Designing a nanobody against 5-hydroxyisourate hydrolase

The surface this nanobody covers on bacterial 5-hydroxyisourate hydrolase is a patch of beta strands and their adjoining loops, drawn mostly from the two ends of the target chain. It offers leucines and alanines for nonpolar packing, alongside histidines, serines, arginines and tyrosines.

Target sequence: MSLSTHVLDAVSGRPAAGVAVHLTDGAGTILATGHTDDDGRVRSFGTSLVAGIYRLRFDTGAYFTGRGVVGFYPEVVVAFEVTDADAHYHVPLLLSPYAYSTYRGS

Starting nanobody: EVQLVESGGGLVQAGGSLRLSCAASGFTYITIYSGWYRQAPGKQRVVVASIYLNGFIFYPDSVKGRFTISRDNAKNTVYLQMNSLKPEDTAVYYCAKVLGGGDDRFHWGQGTQVTVSS

A model of the two together, with the target as the first chain:
């Protein structure tokens, strides 16, 4: 099983680099942390996941603050479920100061 | 292959109007985001209008009240109506899309030149 994310910045039309991302299990235990690279990606969280519910927490407030941009959300949290431990899961985020979107890529 | 083609650019006098179109093809994925961006010489490309899958619309203050984004989902086309144009609006205008279920990136058109003369 593998997990990745990709953060796009709709203001610049570019990947969002340097966004802190935390992976937690259903109980809130931190399993892994990372930062998006220059292409806006965390390509692997360095852990294997069993079936269950997980959350990715994106420190989007700090990202916008570091760019001098006033935004509405202090963070974004996306819950997802692993049902096939052999599959790849990709949890993307399209980020704006006053809106965000996520979707399932495959 | 995903293709975005802008049209409707040109030369216009200050105070005038233009309507840009962005026709999209080469995909079956749902569009989760469409945006219009502009790049003036020597400057970075910046957003001037956004429309999201749920219909939320954003404009930066520099164009709010003058620019209107709209879409026709049946034709996979996004429009930018630009009114009360100023010389400062002179730039190459690009449309962009983010598609759900497919590539996880901005897809860009080739751009259309808008020149506003005084």
């Amino acid at each position: 099983m593998s997990l990745s994310t990709h953060v796009l910045d709709a203001v610049s039309g570019r990947p969002a680099a340097g966004v802190a991302v935390h992976l937690t299990d259903g109980a809130g235990t931190i399993l892994a942390t990372g930062h998006t690279d220059d292409d806006g990606r965390v390509r692997s969280f360095g852990t294997s996941l069993v079936a269950g519910i997980y959350r990715l927490r994106f420190d989007t407030g700090a990202y916008f603050t570091g760019r001098g941009v006033v935004g509405f959300y202090p963070e974004v949290v996306v819950a997802f479920e692993v049902t096939d431990a052999d599959a790849h899961y990709h949890v993307p985020l399209l980020l704006s100061p006053y809106a965000y979107s996520t979707y399932r890529g495959s | 292959e995903v293709q975005l083609v802008e049209s409707g650019g040109g030369l216009v006098q200050a105070g005038g109007s233009l309507r840009l179109s962005c026709a999209a093809s080469g995909f079956t994925y749902i569009t989760i985001y469409s945006g219009w961006y502009r790049q003036a010489p020597g400057k970075q490309r910046v957003v001037v209008a956004s429309i999201y899958l749920n219909g939320f619309i954003f404009y930066p203050d520099s164009v709010k009240g003058r620019f209107t984004i709209s879409r026709d989902n049946a034709k996979n086309t996004v429009y930018l109506q630009m009114n009360s144009l100023k010389p400062e609006d002179t730039a190459v205008y690009y449309c962009a899309k983010v598609l759900g279920g497919g590539d996880d990136r901005f897809h860009w058109g080739q751009g259309t030149q808008v020149t506003v003369s005084s």

All structures and binding effects here are computed estimates, and none has been tested by experiment. Residues are numbered sequentially along each chain, not by an antibody scheme. Every swap is in the binder, and each design is built on the best design so far.

1. Y52Q+F106Y changes two aromatic residues. Tyr52 in CDR2 hydrogen-bonds to target Ser96 and touches Leu94 and Ala99, while Phe106 in CDR3 nestles among target Leu8, Asp9, Ala10, Gly13, Arg14 and Leu94. Were the binder to take on both swaps, the predicted result would be a large loss of binding. The model finds no reliable pose, so contacts cannot explain the drop.

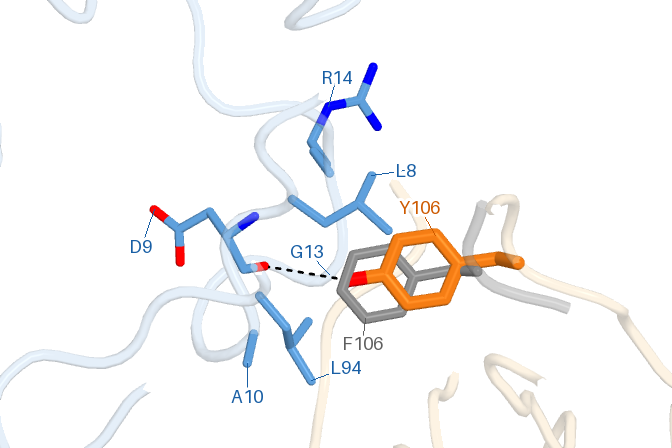
F106Y beside target Leu8, Ala10, Gly13 and Arg14, with the old side chain gray, the new one orange and target residues blue. In every panel, a dashed line is a polar contact in that particular model; the text follows the consensus of the predictions, so the two can differ.

2. Y33P+L99I replaces Tyr33 in CDR1, which rests on target Ala10 and Leu94, and Leu99 in CDR3, which grazes target Tyr103. For this variant, the predicted strength of binding shrinks. Pro33 keeps only the Leu94 contact, and Ile99 has no lasting partner. Proline may suit the backbone poorly here, though the swaps are not tested separately.

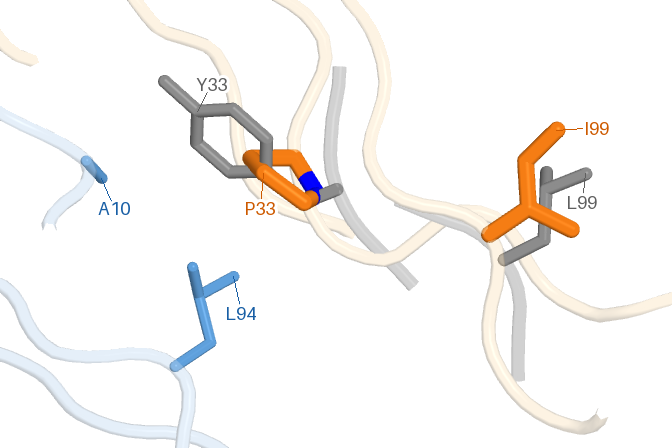
Y33P+L99I with target Ala10 and Leu94.

3. R105S+F106Q alters Arg105, which brushes target Leu8, and Phe106, whose ring lies against the target's Leu8 to Arg14 stretch. Given these swaps, the variant is expected to fall far short of the starting design. No dependable pose emerges. Trading a broad nonpolar ring for a polar amide is a plausible cause.

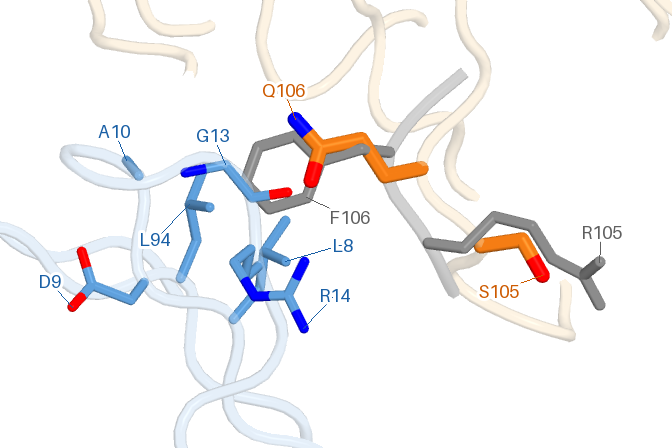
R105S+F106Q with target Leu8, Asp9, Ala10, Gly13 and Arg14.

4. Y52F+F106Y removes the hydroxyl from Tyr52, the partner of target Ser96, and adds one to Phe106, beside target Leu8 and Gly13. The variant's modelled grip on the target is looser than before. Its placement is uncertain, but keeping both rings appears not to be enough.

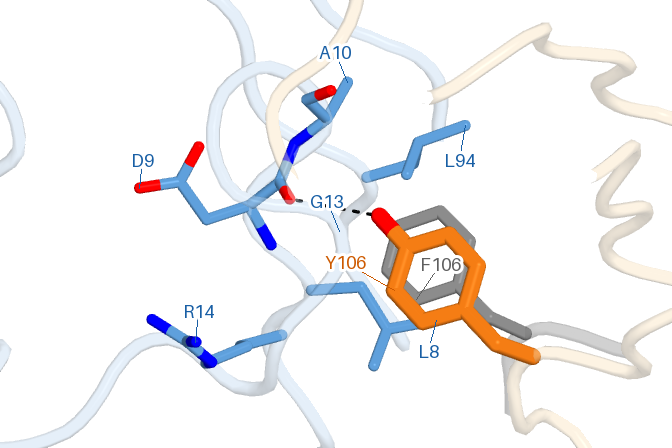
F106Y with target Leu8, Ala10, Gly13 and Leu94.

5. Y52L+F106M puts aliphatic side chains in place of the same two rings, which face target Ser96 and the Leu8 to Arg14 stretch respectively. So, this variant versus the starting design: it is predicted to bind more weakly. Leu52 only skims target Leu94 and Ser101, and Met106 retains just target Gly13. Hydrophobic character alone seems a poor substitute for the rings' shape.

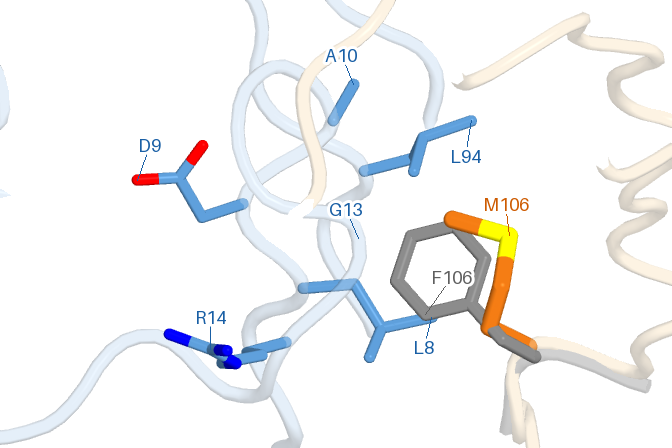
F106M with target Leu8, Ala10, Gly13 and Arg14.

6. G101D+F106K brings charges into CDR3. Gly101 shares a backbone hydrogen bond with target Arg104, and Phe106 covers target Leu8 and Arg14, among others. Computed binding places this design far below the starting one. There is no trustworthy pose to inspect, though lysine may be unwelcome next to a leucine and a positively charged arginine.

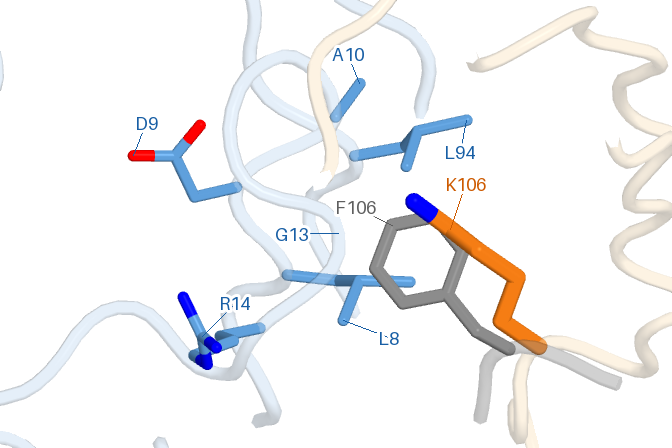
F106K with target Leu8, Asp9, Gly13 and Arg14.

7. G102E+D104P changes Gly102, which has no stable target contact, and Asp104, which hydrogen-bonds to target His6, His90 and Tyr103. Were the binder to adopt this pair, the predicted result would be a large improvement in binding. Glu102 forms a backbone hydrogen bond with target Ser106. Pro104 keeps the backbone bond to target His6 and lies against Leu8, Pro92 and Tyr103. Nearby, binder Gly101 and Asp103 gain hydrogen bonds to target Tyr103 and His6 respectively. Losing a glycine and adding a proline may steady the loop in a shape that fits. Both swaps carry forward in the best design so far.

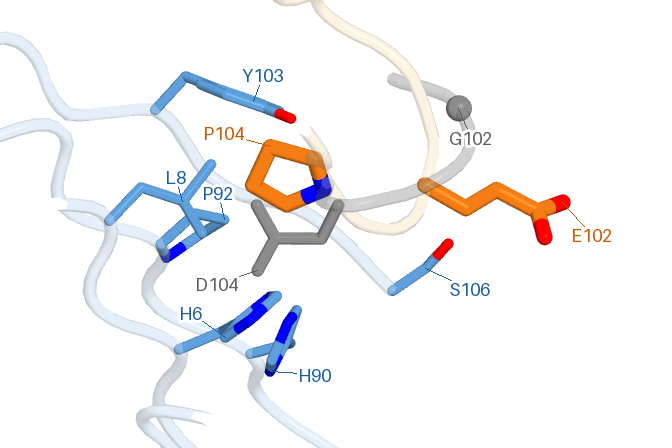
G102E+D104P with target His6, Leu8, His90, Pro92, Tyr103 and Ser106.

8. F56I+F58Y edits CDR2, where Phe56 leans on target Ala99 and Phe58 makes no consistent contact. For this variant, computed binding weakens. Ile56 loses hold of the target, Tyr58 only brushes target Pro97 and Tyr98, and binder Glu102 loses its bond to target Ser106. The shorter isoleucine probably lacks the ring's reach.

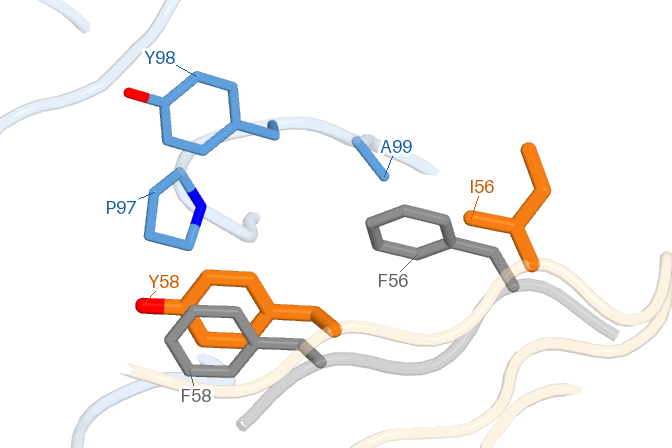
F56I+F58Y with target Pro97, Tyr98 and Ala99.

9. Y52F+G100E changes Tyr52, still bonded to target Ser96, and Gly100, in faint contact with target Tyr103. Given these swaps, the variant is expected to trail the best design so far by a wide margin. Phe52 touches target Ser96 and Ala99 without the hydrogen bond, and Glu100 meets target Tyr103. The backbone bonds of CDR3 rearrange, and the one to target Ser106 disappears. The missing hydroxyl and the altered loop could both contribute.

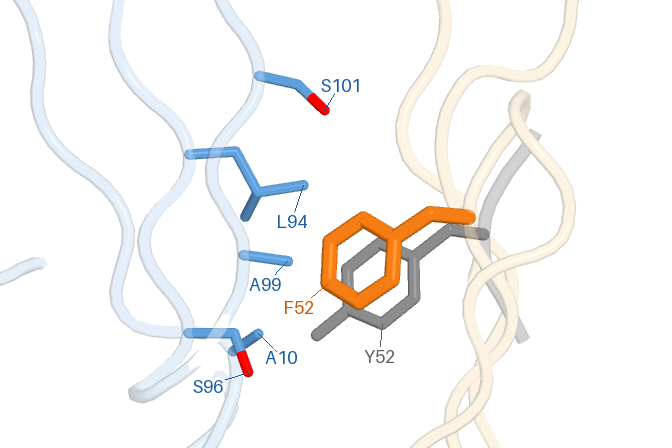
Y52F with target Leu94, Ser96, Ala99 and Ser101.

10. I32L+F106H replaces Ile32 in CDR1, which contacts target Tyr103, and Phe106 on the target's Leu8 to Arg14 stretch. The variant's predicted grip is much looser than before, and the model settles on no clear pose. A smaller, more polar ring at position 106 is the likelier cause, considering the earlier designs that change it.

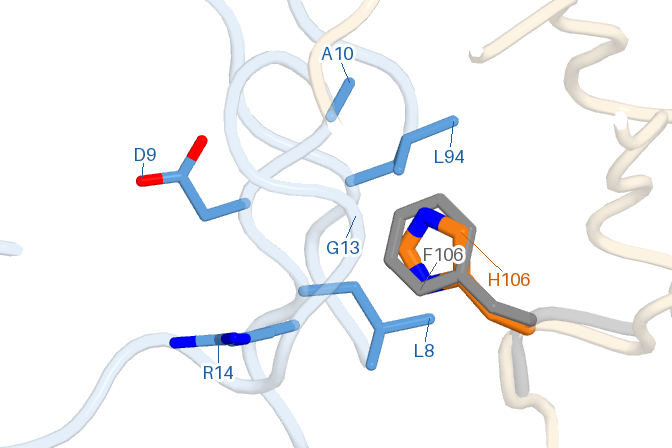
F106H with target Leu8, Asp9, Ala10, Gly13 and Arg14.

11. G100M+F106Q enlarges Gly100, at the edge of target Tyr103, and removes the Phe106 ring from target Leu8 and its neighbours. So, this variant versus the best design so far: it is predicted to bind far more weakly. It cannot be placed with confidence. F106Q has now fared badly with two different partners, which casts suspicion on that swap.

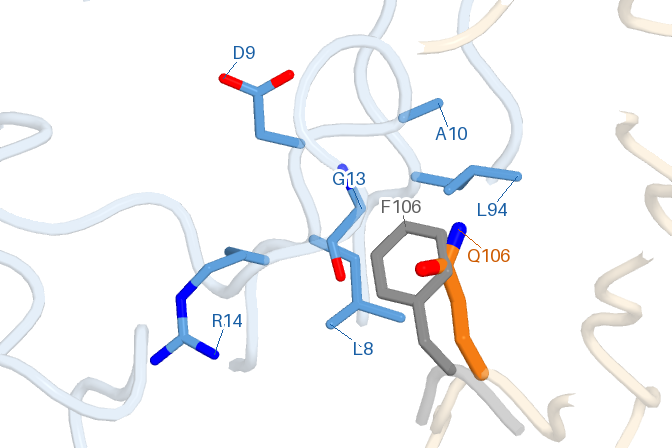
F106Q with target Leu8, Ala10, Gly13 and Arg14.

12. Y52H+D103T changes Tyr52, at target Ser96, and Asp103, which hydrogen-bonds to target His6 and His90 and forms a salt bridge with Arg41. The prediction puts this design far below the best design so far. His52 stays well connected, bonding to target Ser96 and Ser101 and touching Leu94 and Ala99. Thr103, however, hardly reaches target His6, Arg41 and Ser106, and binder Gly101 and Glu102 lose their backbone bonds. Breaking the aspartate's polar network is probably the larger cost.

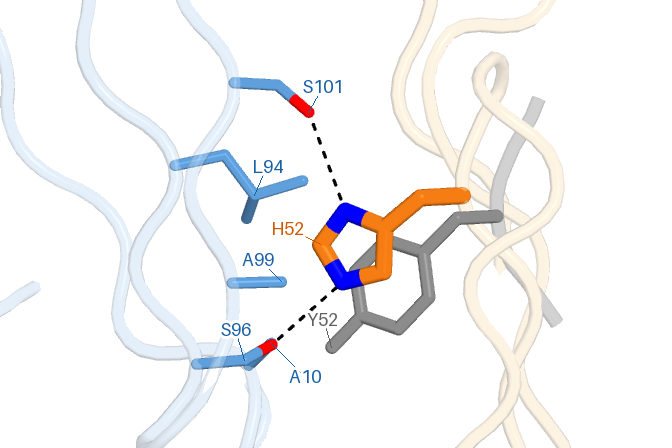
Y52H with target Leu94, Ser96, Ala99 and Ser101.

13. Y52F+F56V trims the CDR2 residues that meet target Ser96 and Ala99 respectively. Were the binder to take on these swaps, the expected result would be a loss of binding. Phe52 sits against target Leu94, Ser96 and Ala99 with no hydrogen bond, Val56 finds no regular partner, and binder Glu102 lets go of target Ser106. This fits a role for the hydroxyl at 52, the ring at 56, or both.

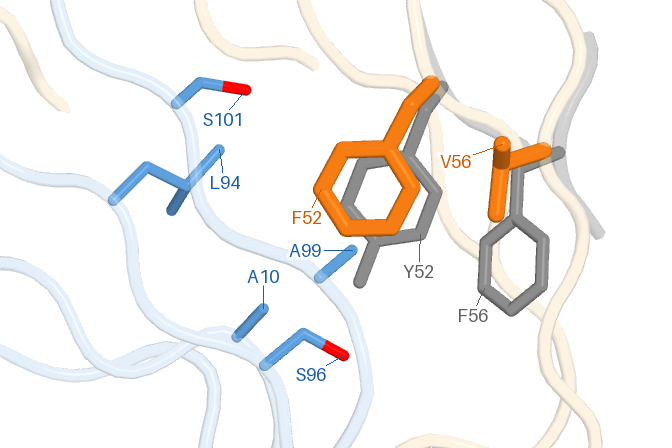
Y52F+F56V with target Leu94, Ser96 and Ala99.

14. I32L+G100R changes two neighbours of target Tyr103: Ile32 presses against it, while Gly100 just reaches it. The variant's modelled grip is tighter than before. Leu32 now spans target Leu94, Ser101 and Tyr103, and Arg100 lies against that same tyrosine. Leucine's different branching and arginine's long side chain probably cover more surface, although neither can be credited alone. Both swaps join the best design so far.

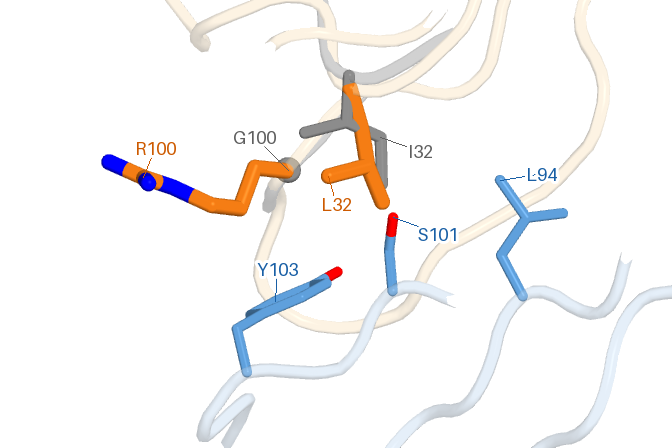
I32L+G100R with target Leu94, Ser101 and Tyr103.

15. Y33L+F58Y replaces Tyr33, on target Ala10 and Leu94, and Phe58, which has no persistent contact. So, this variant versus the best design so far: they are predicted to bind about the same. Leu33 keeps target Leu94 but loses Ala10, while Tyr58 picks up target Pro97. Small gains and losses may cancel, and the swaps are not kept.

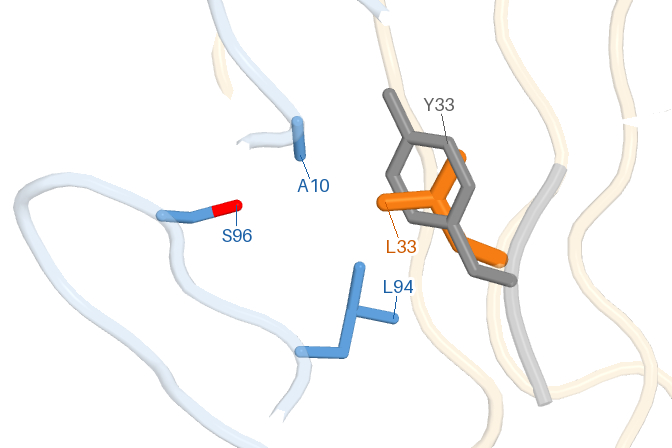
Y33L with target Ala10, Leu94 and Ser96.

16. Y33W+P104D enlarges Tyr33, again at target Ala10 and Leu94, and restores aspartate in place of Pro104, which rests on target Leu8 and Pro92. Computed binding places it far below the best design so far. Trp33 keeps the tyrosine's contacts. Asp104 bonds to target His6 and His90 but gives up Leu8 and Pro92, and backbone bonds to target Val11 and Tyr103 vanish elsewhere. This suggests that proline matters, though the bulky tryptophan may share the blame.

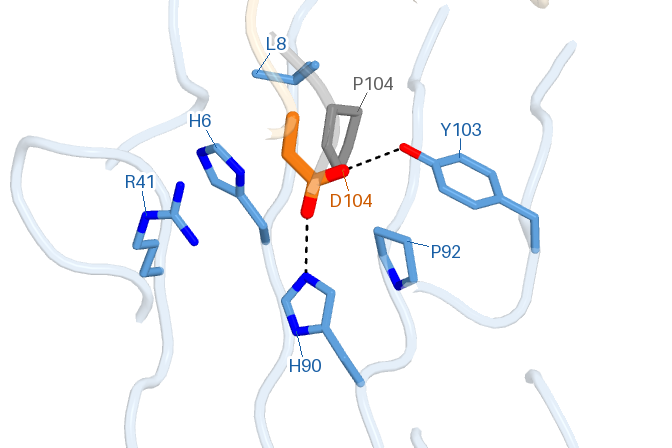
P104D with target His6, Leu8, His90 and Pro92.

17. L99V+R100F changes Leu99, which skims target Tyr103, and Arg100, which lies against it. For this variant, the predicted strength of binding drops. Val99 and Phe100 make the same contacts as the residues they replace, so the contacts leave the result unexplained.

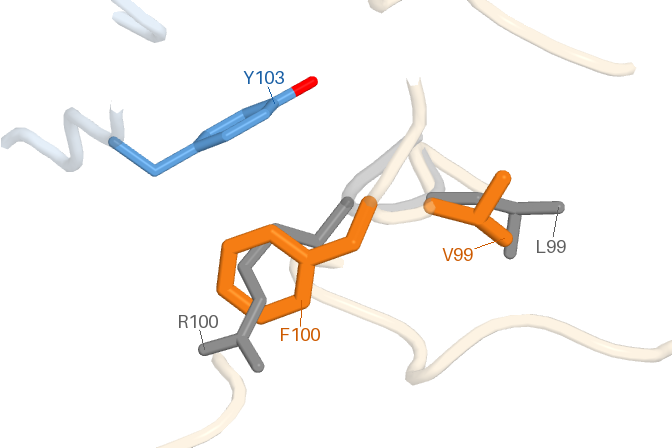
L99V+R100F with target Tyr103.

The best design overall is design 14, which carries I32L+G100R+G102E+D104P. It has a confidently modelled interface and is predicted to bind far better than the starting nanobody.

Final sequence: EVQLVESGGGLVQAGGSLRLSCAASGFTYITLYSGWYRQAPGKQRVVVASIYLNGFIFYPDSVKGRFTISRDNAKNTVYLQMNSLKPEDTAVYYCAKVLRGEDPRFHWGQGTQVTVSS

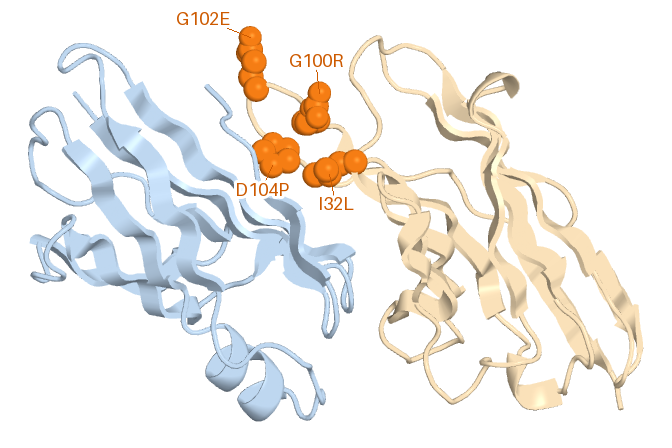
The whole final complex, with the target pale blue, the binder pale orange and the side chains that differ from the start as orange spheres.

The predictions favor a binder whose CDR3 combines nonpolar packing with a polar network. Phe106 covers the target's Leu8 to Arg14 stretch, Pro104 rests on target Leu8 and Pro92, and the acidic Asp103 engages target His6, His90 and Arg41. The backbones of binder Gly101 and Glu102 hold target Tyr103 and Ser106, while Arg100 and CDR1's Leu32 are favored as a pair around that tyrosine.

In CDR2, the predictions favor Tyr52 for its hydrogen bond to target Ser96, and Phe56 for its reach to target Tyr98 and Ala99. Framework residues Tyr37, Val47 and Trp108 also contact the target, around Ala10 to Gly13, but are never varied. Binder positions 33 and 58 show some tolerance, accepting leucine and tyrosine together.

The clearest thing to avoid is replacing Phe106, since every design that does so is predicted to bind worse, even with another ring. Designs that replace Tyr52, shrink Phe56, or give up Asp103 or Pro104 also lose ground. Because the swaps always come in pairs, each of these single-position preferences remains an inference.